# Fitting an antibody to the acidic loop of XisI

A tryptophan sits on a loop of the bacterial protein XisI, just ahead of a glutamate and an aspartate. That pairing of a broad aromatic ring with negative charge defines the site approached here by an antibody's variable domains.

The target sequence: MDRLDLYRDLIQQVLSEFADWANSSPSQESEMICLFDEKRDHYLVLRARWGEYRCMQGAQIFVRIRNGKIWIEEDWTEDGIVTDLLEAGISEEEIVLGFQPPEMRQLTDFAVI

The starting antibody: VH: QVQLQQSGPELVRPGVSVKISCKGSGHTSNNYYMHWVRQSHVKSLEWIGVIDAHFDEINYNQRFKGKATMTVDKSSSTAYLELARLTSEDSAIYYCSREELLGGKLTSYWGQGTTLTVSS VL: DIMLTQSPLSLPVSLGDQASISCRSSQGLLNKYSSKDFEWYLQKPGQSPKLLIYKVSNRASGVPDRFSGSGSGTDFILKISRVEAEDLGVYYCFQKLPDQYTFGGGTKLEIK

In silico complex, binder last:
Amino acid sequence: MDRLDLYRDLIQQVLSEFADWANSSPSQESEMICLFDEKRDHYLVLRARWGEYRCMQGAQIFVRIRNGKIWIEEDWTEDGIVTDLLEAGISEEEIVLGFQPPEMRQLTDFAVI
Amino acid sequence: QVQLQQSGPELVRPGVSVKISCKGSGHTSNNYYMHWVRQSHVKSLEWIGVIDAHFDEINYNQRFKGKATMTVDKSSSTAYLELARLTSEDSAIYYCSREELLGGKLTSYWGQGTTLTVSS
Amino acid sequence: DIMLTQSPLSLPVSLGDQASISCRSSQGLLNKYSSKDFEWYLQKPGQSPKLLIYKVSNRASGVPDRFSGSGSGTDFILKISRVEAEDLGVYYCFQKLPDQYTFGGGTKLEIK
Repeated sequence: MDRLDLYRDLIQQVLSEFADWANSSPSQESEMICLFDEKRDHYLVLRARWGEYRCMQGAQIFVRIRNGKIWIEEDWTEDGIVTDLLEAGISEEEIVLGFQPPEMRQLTDFAVI
Repeated sequence: QVQLQQSGPELVRPGVSVKISCKGSGHTSNNYYMHWVRQSHVKSLEWIGVIDAHFDEINYNQRFKGKATMTVDKSSSTAYLELARLTSEDSAIYYCSREELLGGKLTSYWGQGTTLTVSS
Repeated sequence: DIMLTQSPLSLPVSLGDQASISCRSSQGLLNKYSSKDFEWYLQKPGQSPKLLIYKVSNRASGVPDRFSGSGSGTDFILKISRVEAEDLGVYYCFQKLPDQYTFGGGTKLEIK
């Protein structure tokens, strides 16, 4: 299995398990919806809930593969999704914290680009 | 650096309500998780609930529904815990705790605690 | 309700000893890749709890590498490779299943 195919599999499994976990709450008003596009390497967990007059939606987690690296574009999880990718065997130099400005990325052990 | 300052000790009679505050300072984001936890000699640490400040979503421990009401005033960076129909079983130290991600790693901050004594 | 049972309730040690603290859950807590929301806290006398370990095995910022966590199924362990005086206090395990977050009863680490 080539390296990027491994990343695609791990990202999808990590995000699917998060969504299943979040959706297991009997009292939760939000639904976590996985939207995965392997052609473009876009991996979204969409959070949807009803507000007073309309369904409200936001990106809970958004991950992309760009230039051979894994970009965390959004992570609004309590304990962080990056740790799960590391534990699955992806190294820090393969991950970019895309939600941070480029100058702030230099202050971490993750990739800058 | 984040600091959480809680309101002072409370001594109250059974049956009344009390509102505990937790004021944050030093943070750079309004996107965090705020927990309330209490500690007594009988039951030790008990989780009361959590506020997701990004999506404005609140989740309570089922045992505290109807007892506890959590709110946040983002303009003053202050979280509140209101406790209703107090009994002696509610006597405890109440903590606020803030969680946020720094560089992808979980960071947790705790207030100093607010002692609540319910006696007649 | 999910129960977390810690053992031992009290663990007397000499400084420099290795220490192990166990926490058992009444049901399984872990997925294969994510949602491994199990934590360890230390509460020193007169202080608020402090996060040591999150997601089973990840040290929080500023926590020395002599602390390690592990777990499988329903059994979780915190190890301290060489106990120092600053490590004394009560250790709590904590699990974060949705709406059901639960602390263990505590294990007191104290000097013999």

The structures here are modeled and the outcomes computed, so read every effect on binding as a prediction rather than a measurement.

Antibody residues carry H: or L: for the heavy or light chain and are numbered sequentially along each. Residues without a prefix belong to the target. Initially, the heavy chain meets Trp76 and Arg47, the light chain meets the helices bearing Trp21 and Asp84, and both converge on Glu78 and Asp79. Each design is compared with the parent sequence, the best so far, and its changes carry forward only if it improves on it.

## The acidic loop and its surroundings

Does binding survive H:glycine 103 to phenylalanine and L:serine 57 to histidine intact? Yes, it is predicted to stay level. The phenylalanine rests against Leu107 and Thr108, and the histidine hydrogen bonds to Glu87, where the old residues only grazed the target. Elsewhere, H:His54 loses its hydrogen bond to Trp76, so gains and losses may cancel.

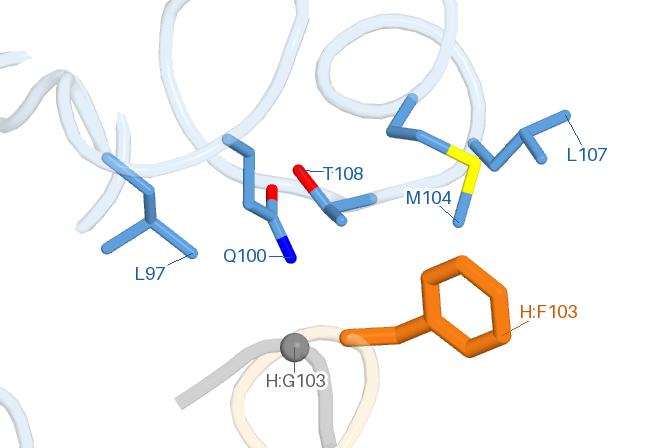
H:glycine 103 to phenylalanine near Leu107 and Thr108, with the old side chain gray, the new one orange and target residues blue. These views use one predicted model apiece and draw its polar contacts as dashes; the text counts only contacts that most of the models share.

With H:histidine 54 to isoleucine and L:lysine 96 to isoleucine, does binding drop? Yes, predicted binding falls sharply, and the complex cannot be modeled with confidence. The histidine lay against Trp76 and hydrogen bonded to it, while the lysine formed salt bridges with Glu78 and Asp79. Leaving those acids without their positive partner is a plausible cause, though neither change is tested alone.

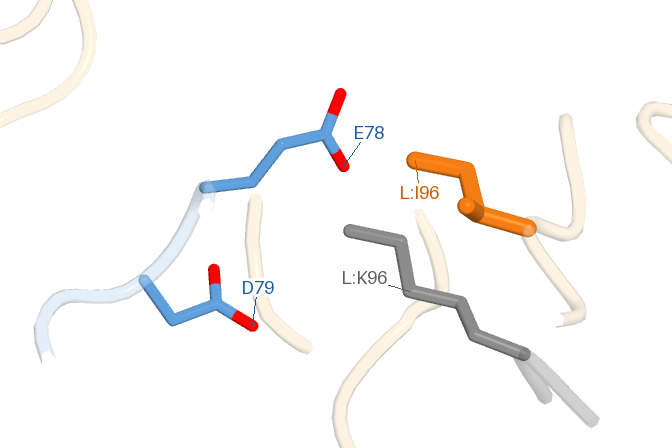
L:lysine 96 to isoleucine, with Glu78 and Asp79.

Do H:glutamate 99 to tyrosine and H:leucine 101 to lysine hurt or help? They help, by prediction, and this design becomes the parent sequence. The glutamate held a negative charge close to Glu78 and Asp79. Tyrosine keeps the contact with Glu78 without that repulsion. The lysine still touches Asp79 and Gly80, adding a salt bridge to Asp75 and hydrogen bonds to the loop's backbone. Both changes suit an acidic surface.

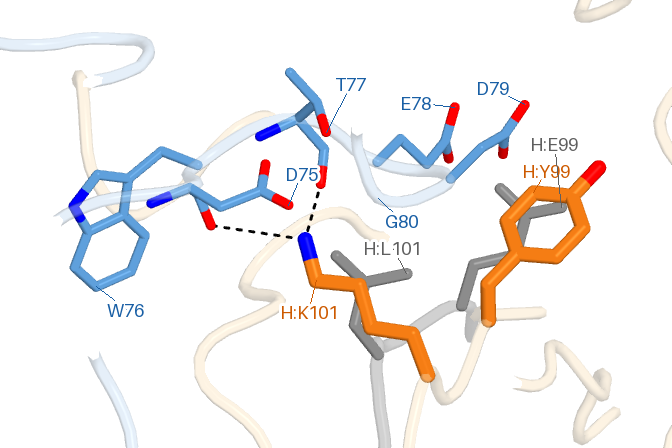
H:glutamate 99 to tyrosine and H:leucine 101 to lysine along the loop from Asp75 to Gly80.

Should we worry about H:aspartate 56 to glutamate and L:tyrosine 54 to threonine? Yes, binding is predicted to worsen. The aspartate's backbone hydrogen bonded to Arg49, which the glutamate only brushes. The tyrosine, a framework residue, leaned on Thr83, and the shorter threonine finds no lasting contact. Either loss could matter.

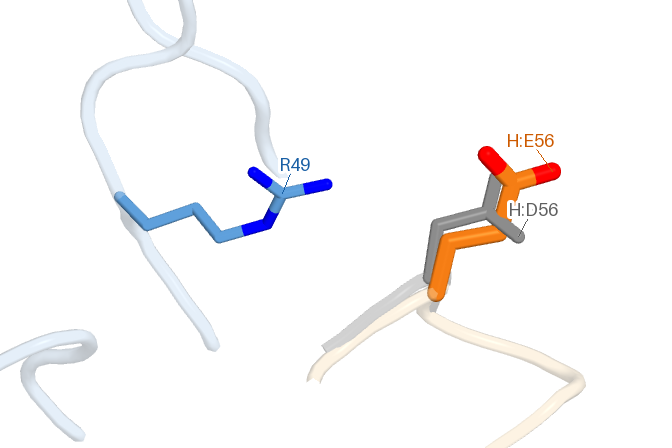
H:aspartate 56 to glutamate beside Arg49.

Does binding come through H:lysine 101 to leucine and L:serine 35 to lysine intact? Yes, the prediction hardly moves. The restored leucine settles against Val82, giving up the lysine's bonds to the loop, and L:Lys35 loses the serine's hydrogen bond to Glu87. This hints that the earlier gain owed more to removing H:Glu99 than to adding a lysine.

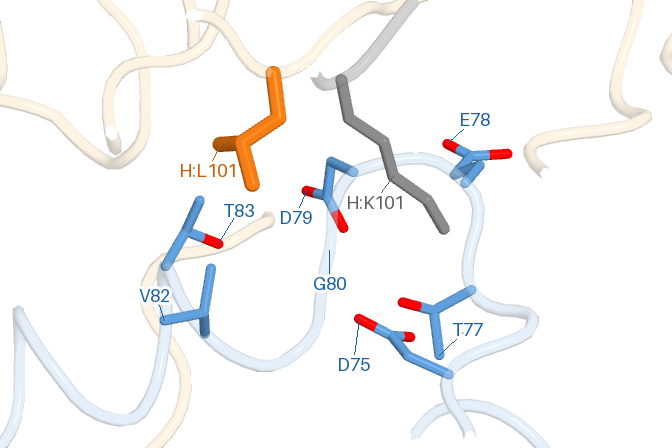
H:lysine 101 to leucine, with Asp75, Asp79, Gly80 and Val82.

## The surfaces around Trp76 and Trp21

Given H:histidine 54 to leucine and L:lysine 32 to asparagine, does binding drop? No, it holds steady in the model. Leucine takes over the contact with Trp76, and neither residue at L:32 engages the target consistently. Histidine therefore seems dispensable, which casts more suspicion on losing L:Lys96 in the earlier collapse, although leucine and isoleucine differ in shape.

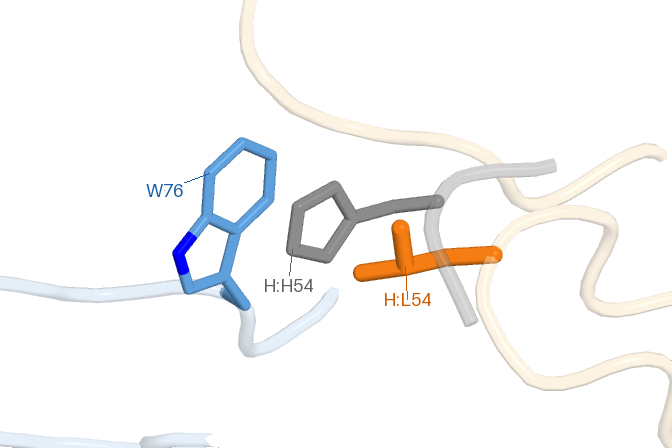
H:histidine 54 to leucine next to Trp76.

Do L:asparagine 31 to histidine and L:aspartate 37 to leucine help or hurt? Neither, according to the prediction. The asparagine only skimmed Glu17, whereas histidine reaches Asp20 and Trp21. Leucine trades the aspartate's hydrogen bond to Trp21 for close contact with Trp21 and Asp79. The added contacts bring no clear benefit.

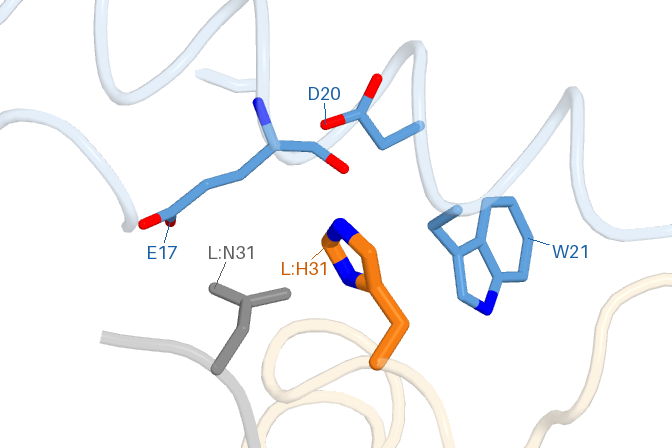
L:asparagine 31 to histidine near Glu17, Asp20 and Trp21, with the old binder overlaid on the new pose.

Is there reason to fear H:phenylalanine 55 to tyrosine and L:tyrosine 33 to asparagine? No, they seem to leave modeled binding alone. The new tyrosine still lies across Arg47, Gly58 and Trp76, exchanging contact with Gln60 for a hydrogen bond to the Ala59 backbone. The asparagine lets go of Gln13 but hydrogen bonds to the Glu17 backbone. These look like even trades.

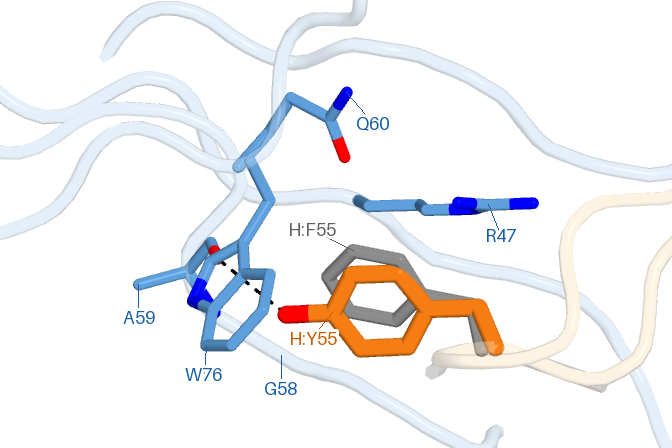
H:phenylalanine 55 to tyrosine among Arg47, Gly58, Ala59, Gln60 and Trp76.

Can binding withstand H:lysine 101 to asparagine and L:asparagine 58 to isoleucine? Yes, it is predicted to remain intact. H:Asn101 gives up the Asp75 salt bridge and hydrogen bonds instead to Thr83 and the Asp79 backbone. The isoleucine touches Glu87 but cannot keep the old hydrogen bond. Again, positive charge at H:101 appears optional.

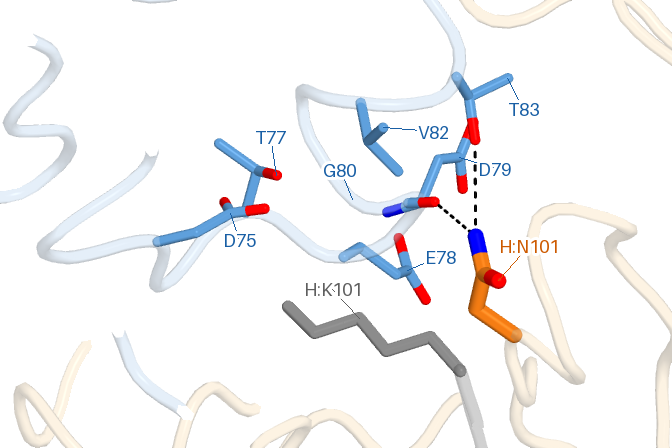
H:lysine 101 to asparagine, with Asp75, Asp79 and Thr83.

## Facing Glu78 and Arg47

After H:tyrosine 99 to leucine and L:aspartate 37 to methionine, does binding fall? No, predicted binding climbs, giving a new parent sequence. Leucine keeps the contact with Glu78, and methionine lies against Trp21 in place of the aspartate's hydrogen bond. Nearby, L:Tyr33 gains contacts with Phe18 and Trp21 and a hydrogen bond to Asp84. A snugger fit around Trp21 may contribute, but the earlier design with L:Leu37 showed no gain, so greasiness alone is an incomplete explanation.

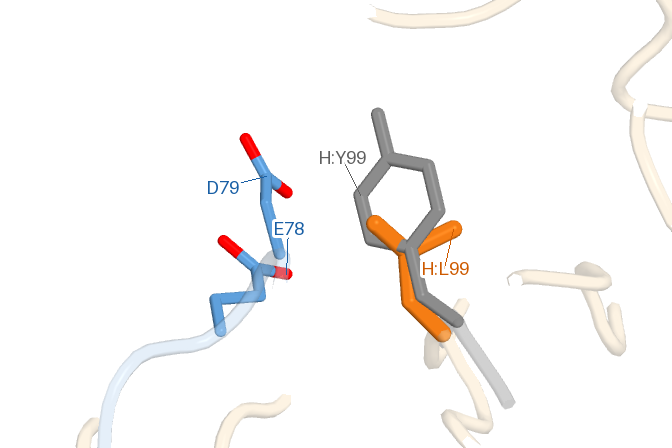
H:tyrosine 99 to leucine facing Glu78 and Asp79.

Do H:glutamate 57 to aspartate and L:serine 34 to aspartate hurt or help? They hurt predicted binding. H:Asp57 retains the Arg47 salt bridge and Ser30 hydrogen bond, and L:Asp34 grazes Trp21 just as serine did. The contacts do not explain the decline, though extra negative charge near the acidic helices could play a part.

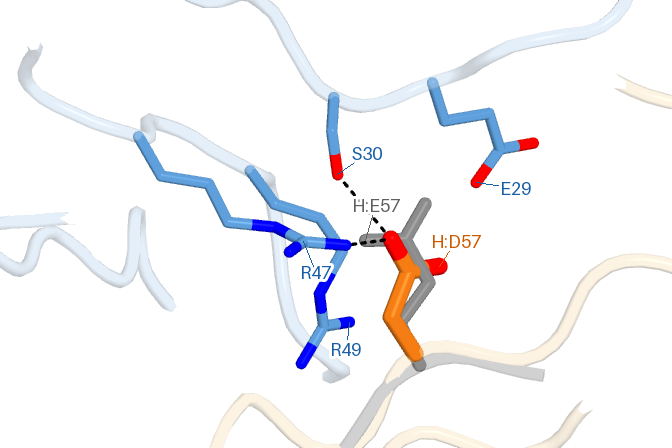
H:glutamate 57 to aspartate, with Glu29, Ser30, Arg47 and Arg49.

Might H:tyrosine 33 to aspartate and H:aspartate 52 to glycine spoil binding? Yes, it is expected to weaken. The tyrosine hydrogen bonded to the Trp76 backbone and rested on Glu78. Aspartate loses both interactions and sets a like charge beside Glu78, much as H:Glu99 once did. Glycine, meanwhile, removes a salt bridge to Arg47.

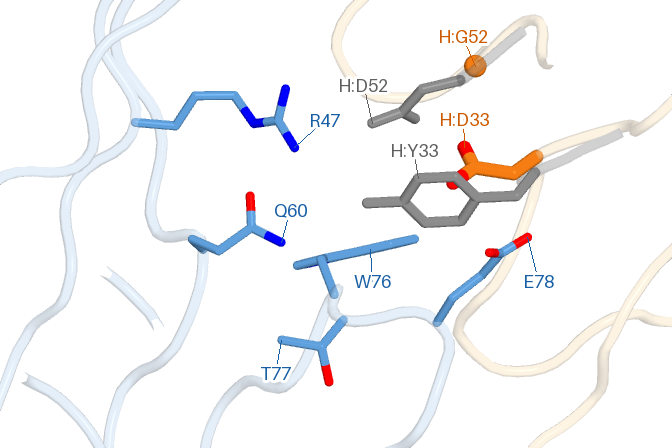
H:tyrosine 33 to aspartate and H:aspartate 52 to glycine, with Arg47, Trp76 and Glu78.

Does binding survive H:leucine 99 to arginine and H:lysine 101 to glutamate? Yes, with little predicted difference. Arginine keeps touching Glu78 and adds a salt bridge to Asp79. The glutamate loses the lysine's backbone hydrogen bonds and makes only glancing contact with Gly80 and Val82. The effects may offset, or the glutamate may sit too far from the acids to matter.

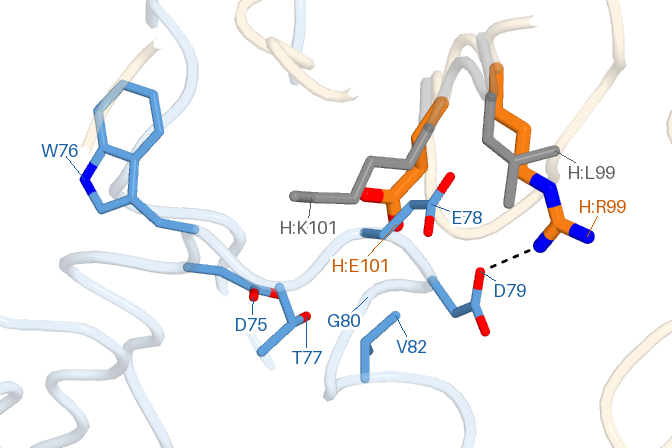
H:leucine 99 to arginine and H:lysine 101 to glutamate, with Asp75, Glu78, Asp79 and Val82.

With H:lysine 101 to glycine and L:asparagine 31 to tyrosine, does binding drop? No, it rises in the prediction, and this design becomes the parent sequence. Glycine abandons the lysine's contacts with Asp75, Thr77, Asp79 and Gly80. Tyrosine rests against Ser24, where asparagine only brushed Trp21. The new ring contact may help, or glycine may let the heavy-chain loop relax, but the two cannot be separated here.

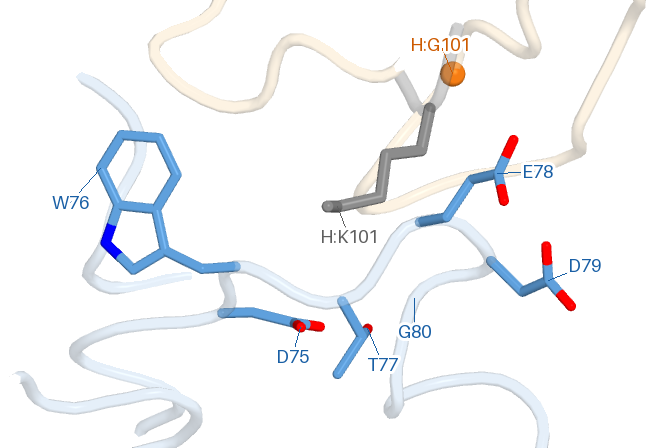
H:lysine 101 to glycine alongside the loop from Asp75 to Gly80.

## The rim of the interface

Do H:phenylalanine 55 to asparagine and H:glycine 103 to leucine help or hurt? Neither, as modeled. Asparagine gives up the ring's contacts with Gly58, Gln60 and Trp76 but hydrogen bonds to Arg47, which loses its salt bridge with H:Asp52. Leucine, like glycine, only skims Leu97 and Phe110. An aromatic ring at H:55 appears replaceable.

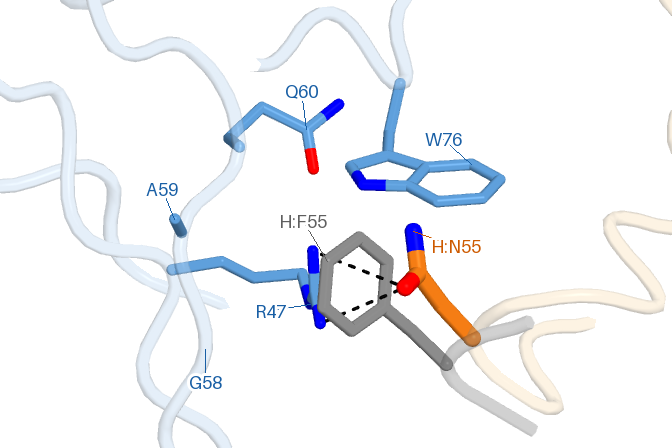
H:phenylalanine 55 to asparagine, with Arg47, Gly58, Gln60 and Trp76.

Should H:asparagine 30 to glutamine and L:aspartate 99 to serine worry us? No, predicted binding stays about the same. Glutamine still touches Trp76 and adds a hydrogen bond to the Phe99 backbone. Serine loses the aspartate's hydrogen bonds to Ser25 and Ser27, which may be worth little where water can replace them.

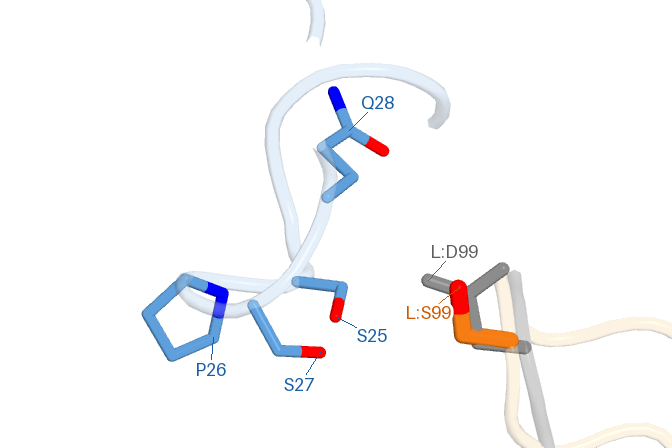
L:aspartate 99 to serine beside Ser25, Pro26 and Ser27.

Does binding hold up under H:asparagine 31 to arginine and H:glutamate 57 to leucine? Yes, it is essentially unchanged in the prediction. Arginine moves a backbone hydrogen bond from Thr77 to Asp75 and touches Trp76. Leucine lies against Arg47 and Arg49, shedding the glutamate's bonds to Arg47 and Ser30 along with its repulsion from Glu29. H:Asp52 also loses its salt bridge, so Arg47 seems not to need a charged partner.

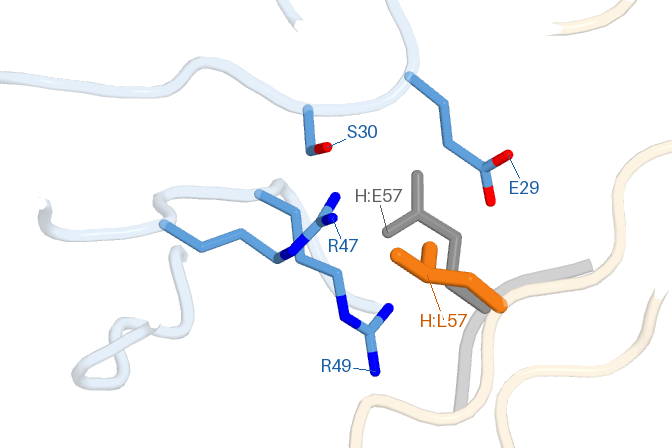
H:glutamate 57 to leucine, with Glu29, Ser30, Arg47 and Arg49.

## What XisI wants from a binder

The best design carries H:Leu99, H:Gly101, L:Tyr31 and L:Met37. Its modeled interface is confident, and it is predicted to bind far better than the starting antibody.

Its sequence: VH: QVQLQQSGPELVRPGVSVKISCKGSGHTSNNYYMHWVRQSHVKSLEWIGVIDAHFDEINYNQRFKGKATMTVDKSSSTAYLELARLTSEDSAIYYCSRLEGLGGKLTSYWGQGTTLTVSS VL: DIMLTQSPLSLPVSLGDQASISCRSSQGLLYKYSSKMFEWYLQKPGQSPKLLIYKVSNRASGVPDRFSGSGSGTDFILKISRVEAEDLGVYYCFQKLPDQYTFGGGTKLEIK

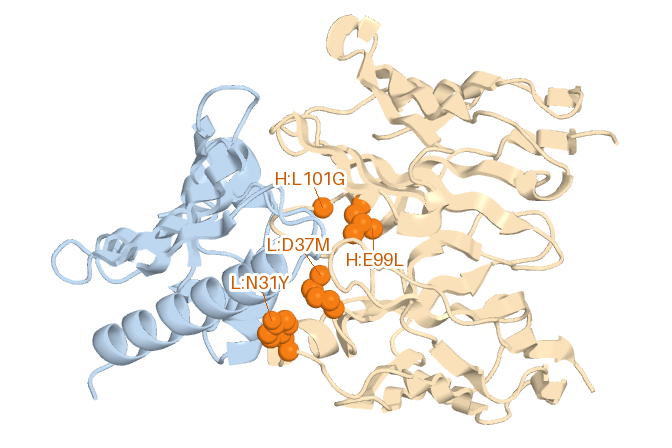
The final complex, with the target pale blue, the binder pale orange and side chains that differ from the start as orange spheres.

The predictions favor a binder that respects the negative charge of Glu78 and Asp79. That means a positive partner at L:96, an uncharged side chain such as leucine at H:99, and H:Tyr33 and H:His35 to meet Trp76 and Glu78. On the helical side, they favor methionine at L:37 and tyrosines at L:31 and L:33 around Trp21 and Ser24, with L:Lys36 and L:Lys55 pairing with Asp84.

There is more freedom at H:101, where the best design has no side chain at all. Trp76 accepts histidine or leucine at H:54, and Arg47 accepts aromatic, polar or aliphatic neighbors. Because every change came in a pair, these preferences remain inferences.

The predictions argue against placing acids directly opposite Glu78 or stripping away L:Lys96, and suggest caution over adding an acid at L:34 or shrinking L:Tyr54. Extra hydrogen bonds at the rim offer little predicted return.